The starting design was a 79-residue minibinder that sat with its third strand paired against a strand of its target, an archaeal phosphotyrosine protein phosphatase I domain-containing protein. All structures and binding changes described here were computed, not measured.

Target: MVLFVCKENSYRSQIAEAIFNSVSKKDFAISASGAEPAKEVSPEAIALLKSRYGIDMSGQRPKMLTEDMLKSASRIITVCDPDDCVLLPKSYNAEHWDIPKFEAMDEEEKEKNLENLYERVRKLAMELAR

Starting binder: QSPSNATPEEKERFTALIQRLRPGAKVLQGPNIVPIEWRGKAAVPVDDAEEVLEFLGLEKDAEEDKRELLALMRKILGL

Predicted starting complex, target first:
């Protein structure tokens, strides 16, 4: 499985999980918090993903990263910007996606950055399906 | 994976030591994972306690403090 990690697991990593699971044919993704998990998935993120792509992630929940998740993942990706990122042990060879925080963006910026994140996740799913 | 070997008192001492050396740092609880937040970032030491020194920039701090920090971290991680 693919593991997406961000600091609170409320927005960016949840969106990445939902997109991967919607487009992948052979594999699945989970997401986790590398710090204290948020109490809930962002209602804004749920609404944005539903309105733009028809993807419903309202059943997803924030959760803290576990060692078992790190050991079970075939790919580990941190989805954060440099100022709020999670540093995982070097031995896991995590990949880093520089994804800005959506909460500070206006609507046009959110749409553009969501499209960019969608395409990155879709390309990953296609790569793993080969 | 490996259960923690640290007592509740040792976990509190680790937290207190981190906060003394780096005010504003936050030590989080997990069964096999101890995320540490500092300056907006988080580090997740799992199987290498020395990574905490690098993350917090503690390479030049007192050797006794670094030694104690590593010993406590290894106990927490079950190493």
């Amino acid at each position: 499985m693919v593991l997406f990690v961000c600091k609170e697991n409320s927005y960016r990593s949840q969106i990445a999980e939902a997109i991967f699971n919607s487009v992948s044919k052979k594999d699945f993704a989970i997401s986790a918090s590398g710090a204290e998990p948020a109490k809930e998935v962002s209602p804004e993120a749920i609404a944005l993903l539903k309105s733009r792509y028809g993807i419903d992630m309202s059943g997803q929940r924030p959760k803290m990263l576990t060692e078992d998740m790190l050991k079970s993942a075939s790919r580990i990706i941190t989805v954060c910007d440099p100022d709020d990122c999670v540093l995982l042990p070097k031995s896991y060879n995590a990949e880093h996606w520089d994804i800005p925080k959506f909460e500070a963006m206006d609507e046009e910026e959110k749409e553009k950055n969501l499209e960019n994140l969608y395409e990155r996740v879709r390309k990953l799913a296609m790569e793993l399906a080969r | 994976q490996s259960p923690s070997n640290a007592t509740p008192e040792e976990k509190e001492r680790f937290t207190a030591l981190i906060q003394r050396l780096r005010p504003g740092a936050k030590v989080l609880q997990g069964p096999n994972i101890v995320p540490i937040e500092w300056r907006g970032k988080a580090a997740v030491p799992v199987d290498d306690a020395e990574e905490v020194l690098e993350f917090l920039g503690l390479e030049k701090d007192a050797e006794e403090d670094k030694r104690e920090l590593l010993a406590l971290m290894r106990k927490i991680l079950g190493l």

Binder A42 made backbone hydrogen bonds with target C85 and L87, and binder V44 made another with L87 while resting against target G34, L65 and L88. From the first two strands, binder L28 lay against target A35 and E36, binder I33 met target L65, and binder K26 formed a salt bridge with target E36. The binder's second helix reached target L87, P89 and K90. Each trial applied one or more swaps to the binder and was compared with the reference, the best design up to that point.

## Trial 1

With L28->M and P45->F, the binder was predicted to rank far above the starting design. In the first strand, M28 kept the leucine's contacts with target A35 and E36 and also reached target M64, plausibly because methionine is longer and more flexible. Position 45 had no lasting target contact in either form, although replacing a proline could have altered the third strand. Binder Q1 gained a hydrogen bond to target E67, and binder V46 met target Y92. Neither swap could be credited alone, and both were carried into the new reference.

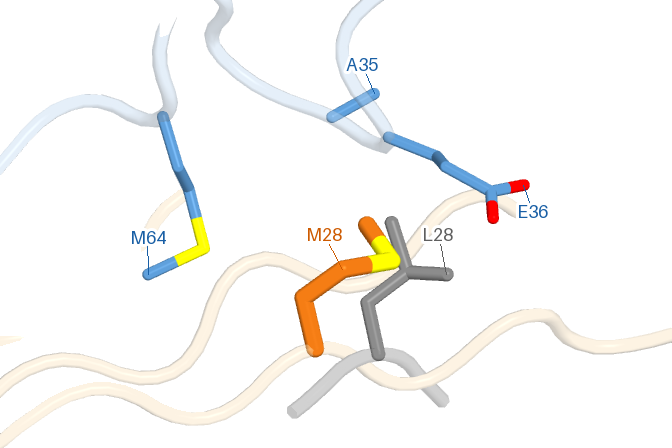
L28->M is shown near target A35, E36 and M64, with the old side chain gray, the new one orange and target residues blue. Only one of the repeated predictions is pictured each time, with dashes for its possible hydrogen bonds; the text follows the consensus of the predictions, so the two can differ.

## Trial 2

Together, K41->R, A42->L and F55->W weakened predicted binding. In the third strand, L42 reached target G34, A35 and V86 but lost alanine's contact with K7 and its backbone bond to C85, suggesting that extra bulk disturbed the pairing. The binder's G40 also lost its bond to target K7. R41 gave up the lysine's faint contacts, and W55 only grazed target L87, where phenylalanine had rested. The swaps were dropped.

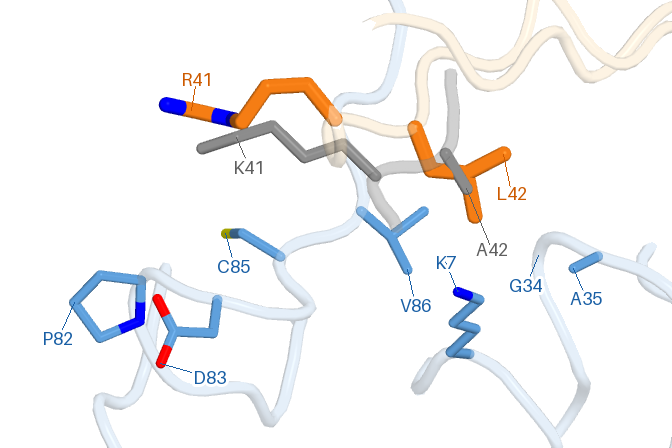
A42->L and K41->R are shown near target K7, G34, A35, C85 and V86.

## Trial 3

Predicted affinity for the I33->S variant fell sharply. The isoleucine, in the second strand, had covered target L65 and T66, whereas serine merely brushed M64 and L65. Binder M28 and V46 also lost target M64 and Y92, respectively. A small polar side chain probably could not cover this nonpolar patch, and I33 was retained.

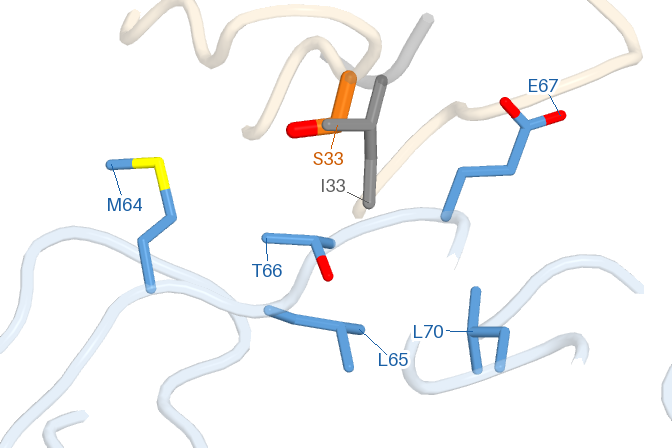
I33->S is shown near target M64, L65 and T66.

## Trial 4

The expectation for Q1->N was essentially unchanged binding. The N-terminal glutamine had hydrogen-bonded to target E67, while the shorter asparagine only skimmed E67 and K71. A bond from a chain end, probably mobile and competing with water, appeared to be worth little. The reference stood.

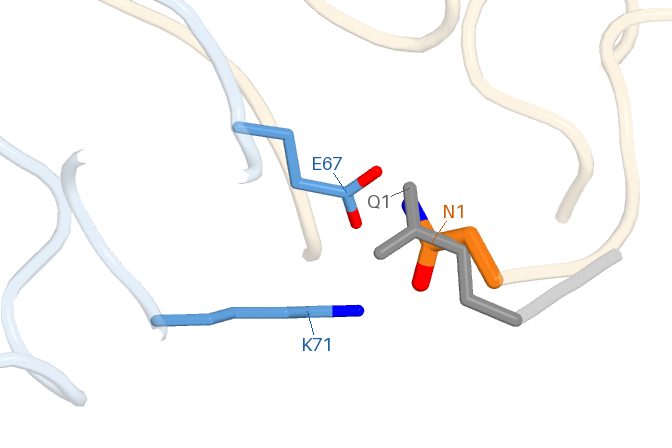
Q1->N is shown near target E67 and K71.

## Trial 5

In predicted binding, the variant with G40->F, K41->R and A42->V was severely impaired. It could not be placed reliably on the target, so its contacts were unknown. In the reference, binder G40 bonded to target K7 through its backbone, and binder A42 paired with target C85 and L87. Enlarging both may have crowded the entry to the third strand, but no single cause was established. None of the swaps was kept.

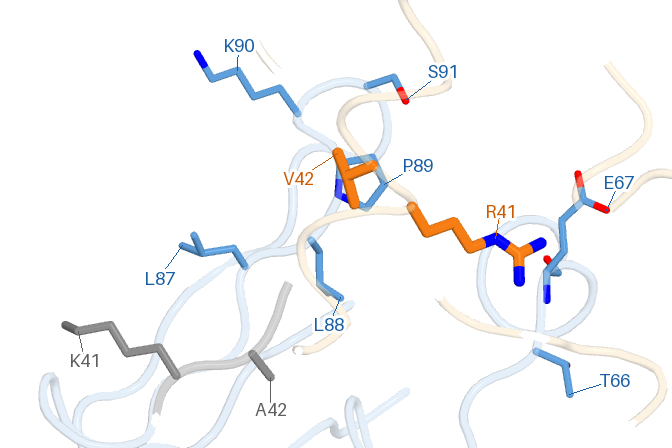
A42->V and K41->R are shown with the variant laid onto the earlier design's pose, with target L87, L88, P89 and K90 among the residues drawn.

## Trial 6

The swap K26->Y greatly worsened modelled binding. In this reference the first-strand lysine made only slight contact with target E36, whereas tyrosine lay against it and formed a hydrogen bond. Binder N32 gained a bond to target E67, and binder V46 lost target Y92. These contacts did not explain so large a decline, though removing a positive charge near a glutamate may have contributed. K26 stayed.

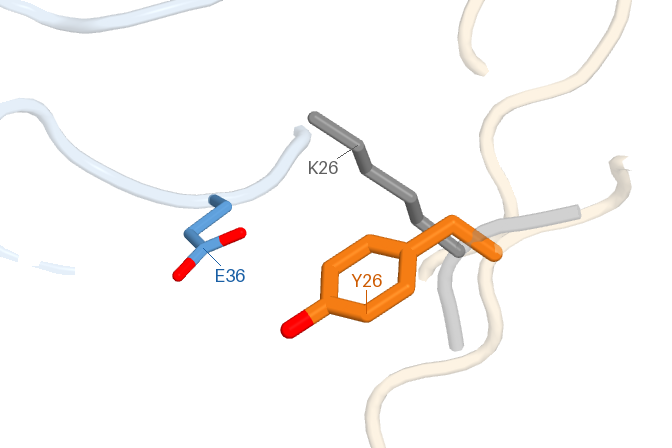
K26->Y is shown beside target E36.

## Trial 7

With K26->R and A42->F, the binder was predicted to rank far below the reference. R26 formed a salt bridge with target E36. F42 spread across target K7, A35 and V86 but, like leucine before it, lost the backbone bond to C85. A salt bridge appeared between binder E54 and target K90, while that between binder E37 and target K7 broke. Crowding at position 42 was a plausible cause, but arginine was not tested separately. Both swaps were discarded.

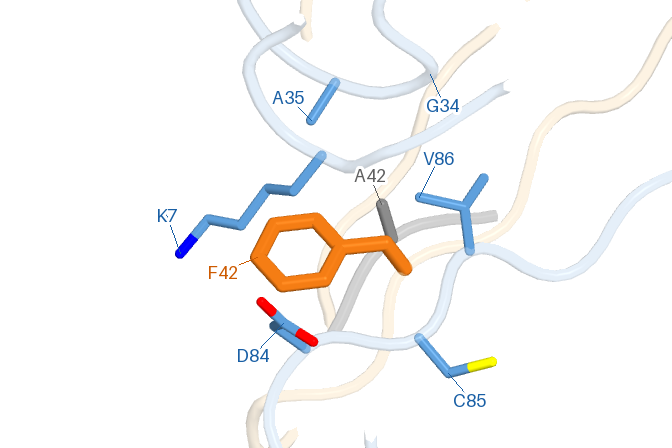
A42->F is shown near target K7, A35, C85 and V86.

## Trial 8

The pair E37->M and A43->L greatly weakened predicted binding and left no dependable bound arrangement. In the reference, second-strand E37 formed a salt bridge with target K7, and third-strand A43 touched target L87. Methionine could not supply that charge pairing, which may have mattered, although the leucine's share was unknown. The reference was unchanged.

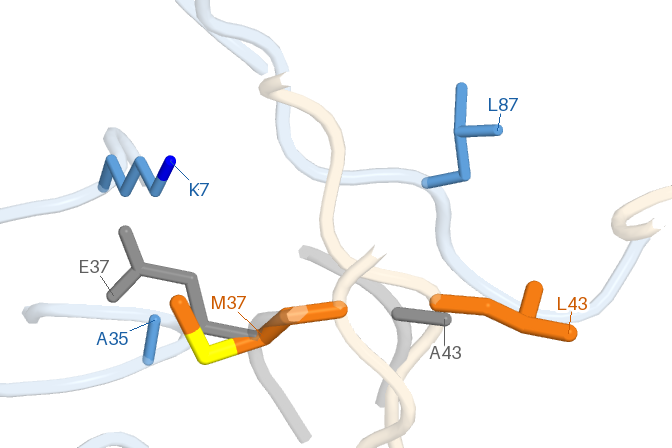
E37->M and A43->L are shown near target K7, A35 and L87.

## Trial 9

Predicted affinity dropped steeply with Q29->K and A42->S. Position 29, in the first strand, only grazed target M64 in either form. S42 preserved the strand pairing and added a hydrogen bond to the backbone of target G34, but lost contact with K7. Binder M28 and I33 also slipped from target M64 and T66, respectively. Bulk alone could therefore not account for every result involving position 42, and a hydroxyl may have suited this enclosed site poorly. Neither swap was kept.

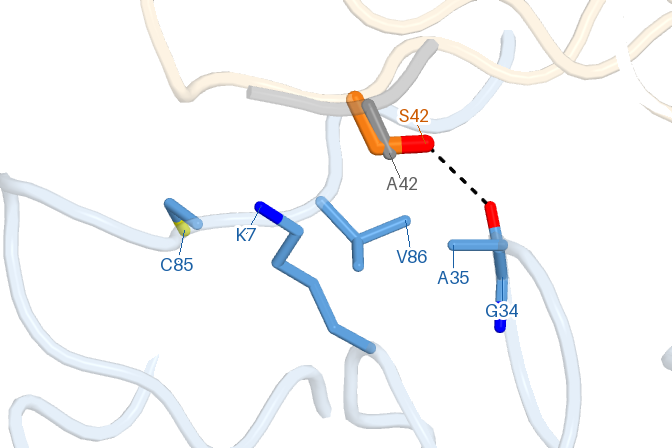
A42->S is shown near target K7, G34, C85 and V86.

## Trial 10

The expectation for P35->F was stronger binding. The second-strand proline had touched only target M64, whereas phenylalanine covered G34, M64 and L65. Its broad ring probably filled out the nonpolar patch next to binder I33. Further off, binder V44 reached target P89, and binder Q1 and E51 gained hydrogen bonds to target K71 and the K90 backbone, respectively. This variant became the reference.

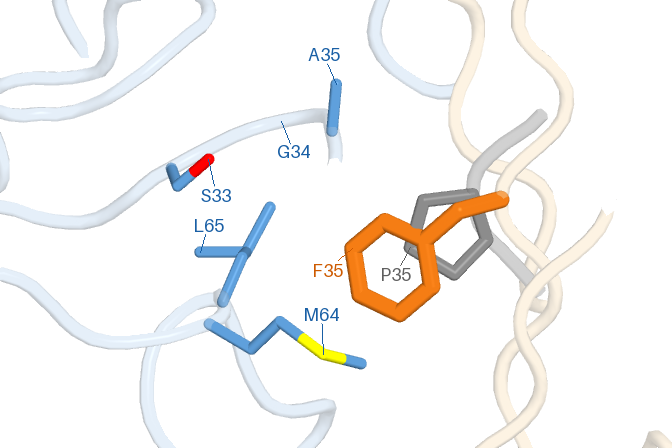
P35->F is shown near target G34, M64 and L65.

## Trial 11

In predicted binding, the variant with P31->D, F35->V and V44->L was heavily impaired. V35 touched only target A35, giving up the patch that the ring had covered. L44 kept its backbone bond to target L87 but lost L88, and binder A42 lost target K7 and C85. The loop residue D31 made no persistent contact. Poorer packing at positions 35 and 44 could each have contributed, and all three swaps were dropped.

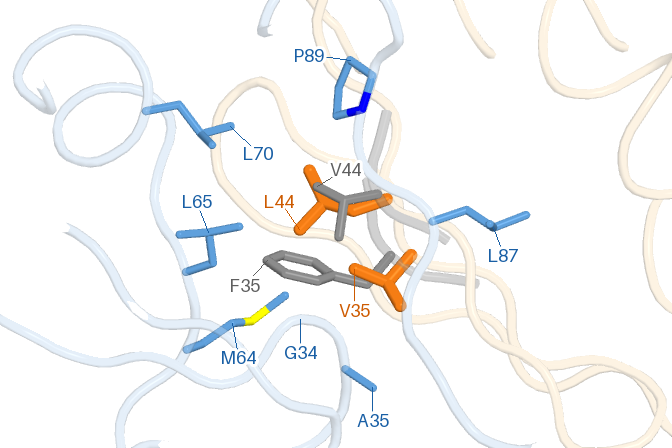
V44->L and F35->V are shown near target G34, A35, M64, L65 and L87.

## Trial 12

The loop swaps N32->H and V46->S left modelled binding about where it was. H32 settled against target E67, which asparagine had scarcely reached. S46 only brushed target L70, P89 and Y92, where valine had rested against E67, P89 and Y92. Either both positions were tolerant or a gain offset a loss. The reference stood.

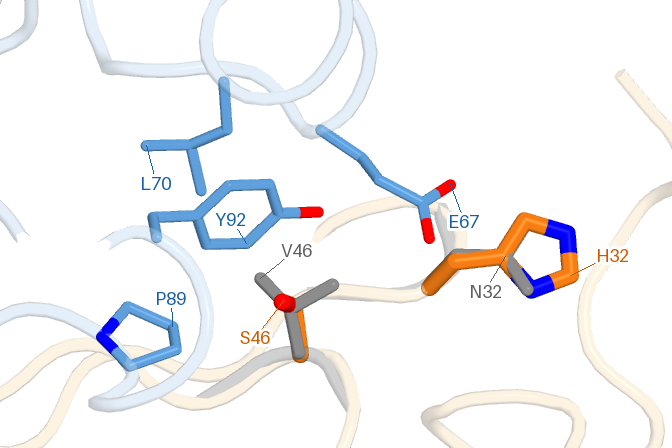
V46->S and N32->H are shown near target E67, L70, P89 and Y92.

## Trial 13

With S2->H, A43->Y and F55->R, the binder was predicted to rank above the reference. Y43 lay against target L87, which alanine had only grazed in this reference. In the second helix, R55 kept the contact with target L87, added K90 and hydrogen-bonded to the L88 backbone. Arginine plausibly suited this spot because its aliphatic stem can cover a leucine while its tip reaches a carbonyl. Binder K41 and A42 also gained target L87 and V86, respectively, while position 2 remained without steady contact. The swaps were not separated, and all three were carried forward.

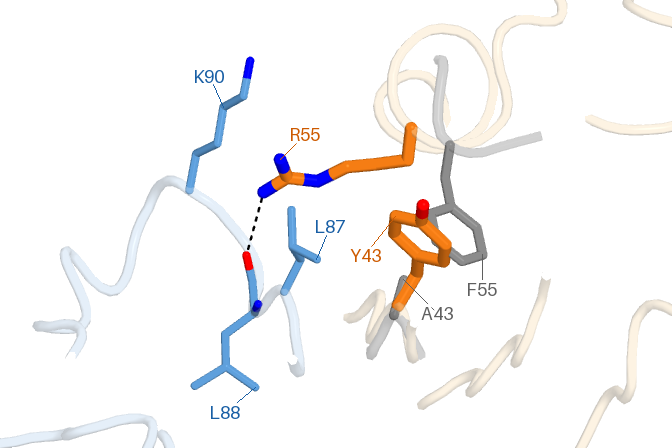
F55->R and A43->Y are shown near target L87, L88 and K90.

## Trial 14

Together, N32->Y and V44->W sharply weakened predicted binding. Y32 had no lasting target contact. W44 kept all of valine's partners and added target M64 and a hydrogen bond to the G34 backbone. However, binder F35 lost target M64, binder M28 lost target A35, and the salt bridge from binder K26 to target E36 broke. The large ring seemed to have gained its contacts by displacing neighbours. Both swaps were discarded.

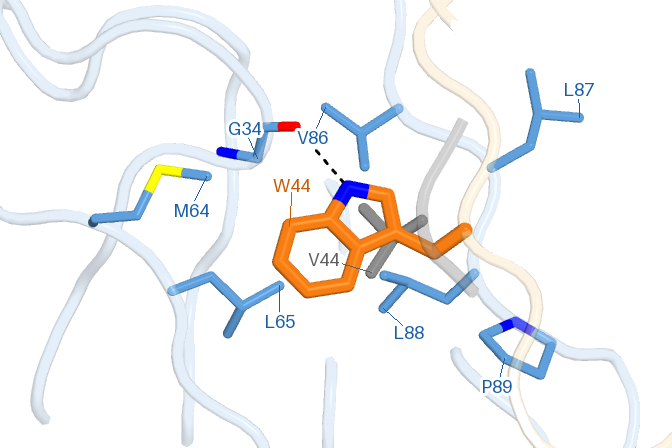
V44->W is shown near target G34, M64, L65 and L87.

## Trial 15

Predicted affinity fell when I33->S was applied to the current reference. Serine lost the contacts with target L65 and T66 and made no steady replacements. Binder Q1 lost its hydrogen bonds, and binder D47 shifted from target S91 to Y92. The penalty was milder than in trial 3, perhaps because binder F35 now shared the coverage of target L65. I33 was again retained.

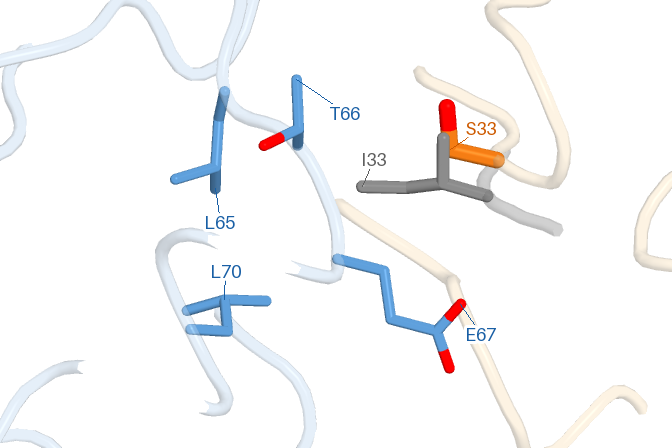
I33->S is shown near target L65 and T66.

## Trial 16

The expectation for Q1->T was little change in binding. Glutamine had hydrogen-bonded to target E67 and K71, and threonine held no stable contact. As with asparagine, the terminal bonds appeared dispensable. The swap was not adopted.

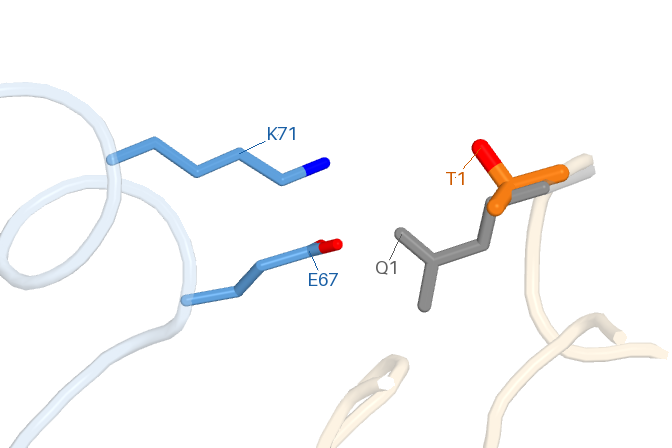
Q1->T is shown near target E67 and K71.

## Trial 17

In predicted binding, the Q19->R variant was about the same as the reference. This position in the first helix made no sustained target contact before or after, so the added charge presumably had no partner. The reference stood.

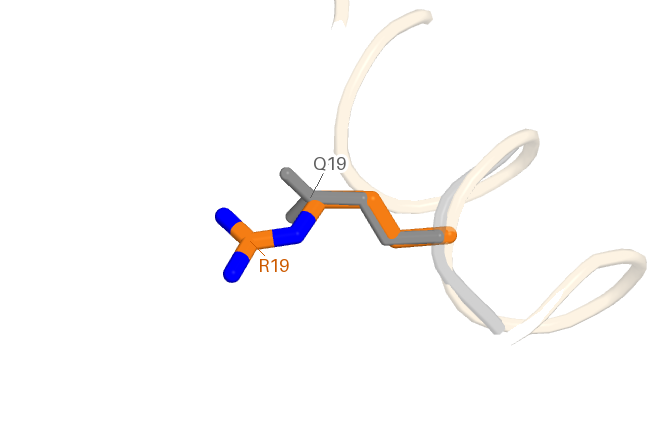
Q19->R is shown, with no target residue close enough to be drawn.

## Trial 18

The swap V44->M worsened modelled binding. Methionine kept the backbone bond to target L87 and the contacts with L65, L88 and P89, but exchanged G34 for L70. Binder Q1 also lost its hydrogen bonds. This single swap, consistent with the leucine and tryptophan variants, suggested that compact, strand-favoring valine fitted the site better than larger side chains. V44 was retained.

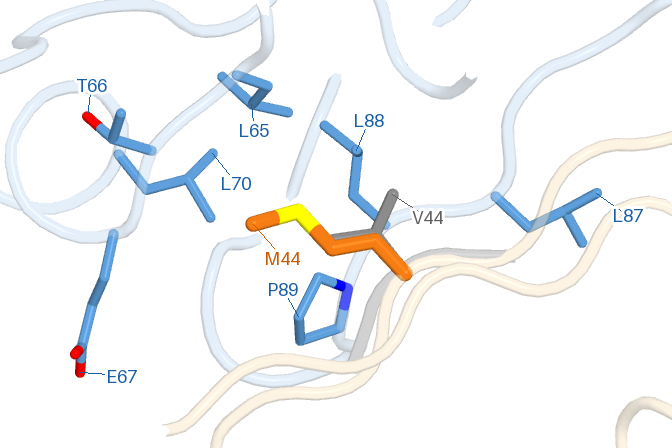
V44->M is shown near target L65, L70, L87, L88 and P89.

## The final design and what the target favors

The best design came from trial 13 and carried S2->H, L28->M, P35->F, A43->Y, P45->F and F55->R. It was predicted to bind far better than the start, with a confidently modelled interface.

Final binder: QHPSNATPEEKERFTALIQRLRPGAKVMQGPNIVFIEWRGKAYVFVDDAEEVLERLGLEKDAEEDKRELLALMRKILGL

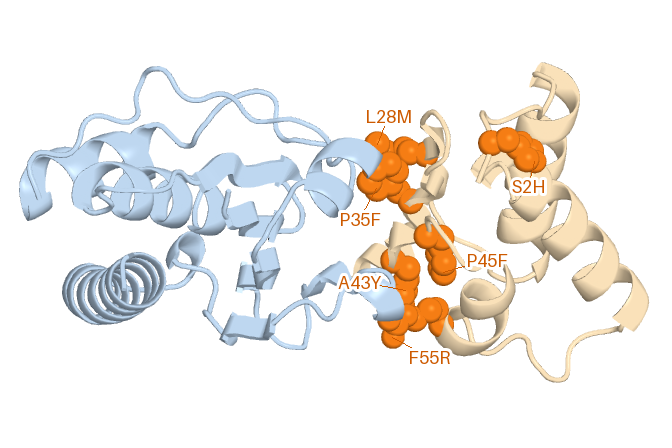
The whole final complex is shown with the target pale blue, the binder pale orange and the side chains that differ from the start as orange spheres.

The predictions favored a binder strand paired with target C85 and L87, with alanine at binder position 42 and valine at 44. Beside it, they favored nonpolar coverage of target G34, A35, M64 and L65, supplied by binder M28, I33 and F35. Single swaps supported a substantial hydrophobic side chain at 33, an aromatic ring at 35 and lysine over tyrosine at 26, near target E36. Evidence from combined swaps was less direct, but favored keeping binder G40 and E37 near target K7, and placing binder Y43 and R55 around target L87.

Binder positions 1 and 19 tolerated the swaps tried. The predictions argued against enlarging position 44, putting serine at 33 and, though never tested alone, replacing alanine at 42. Extra contacts or hydrogen bonds from one side chain were no guarantee of better predicted binding, particularly when the strand pairing or neighbouring contacts were lost.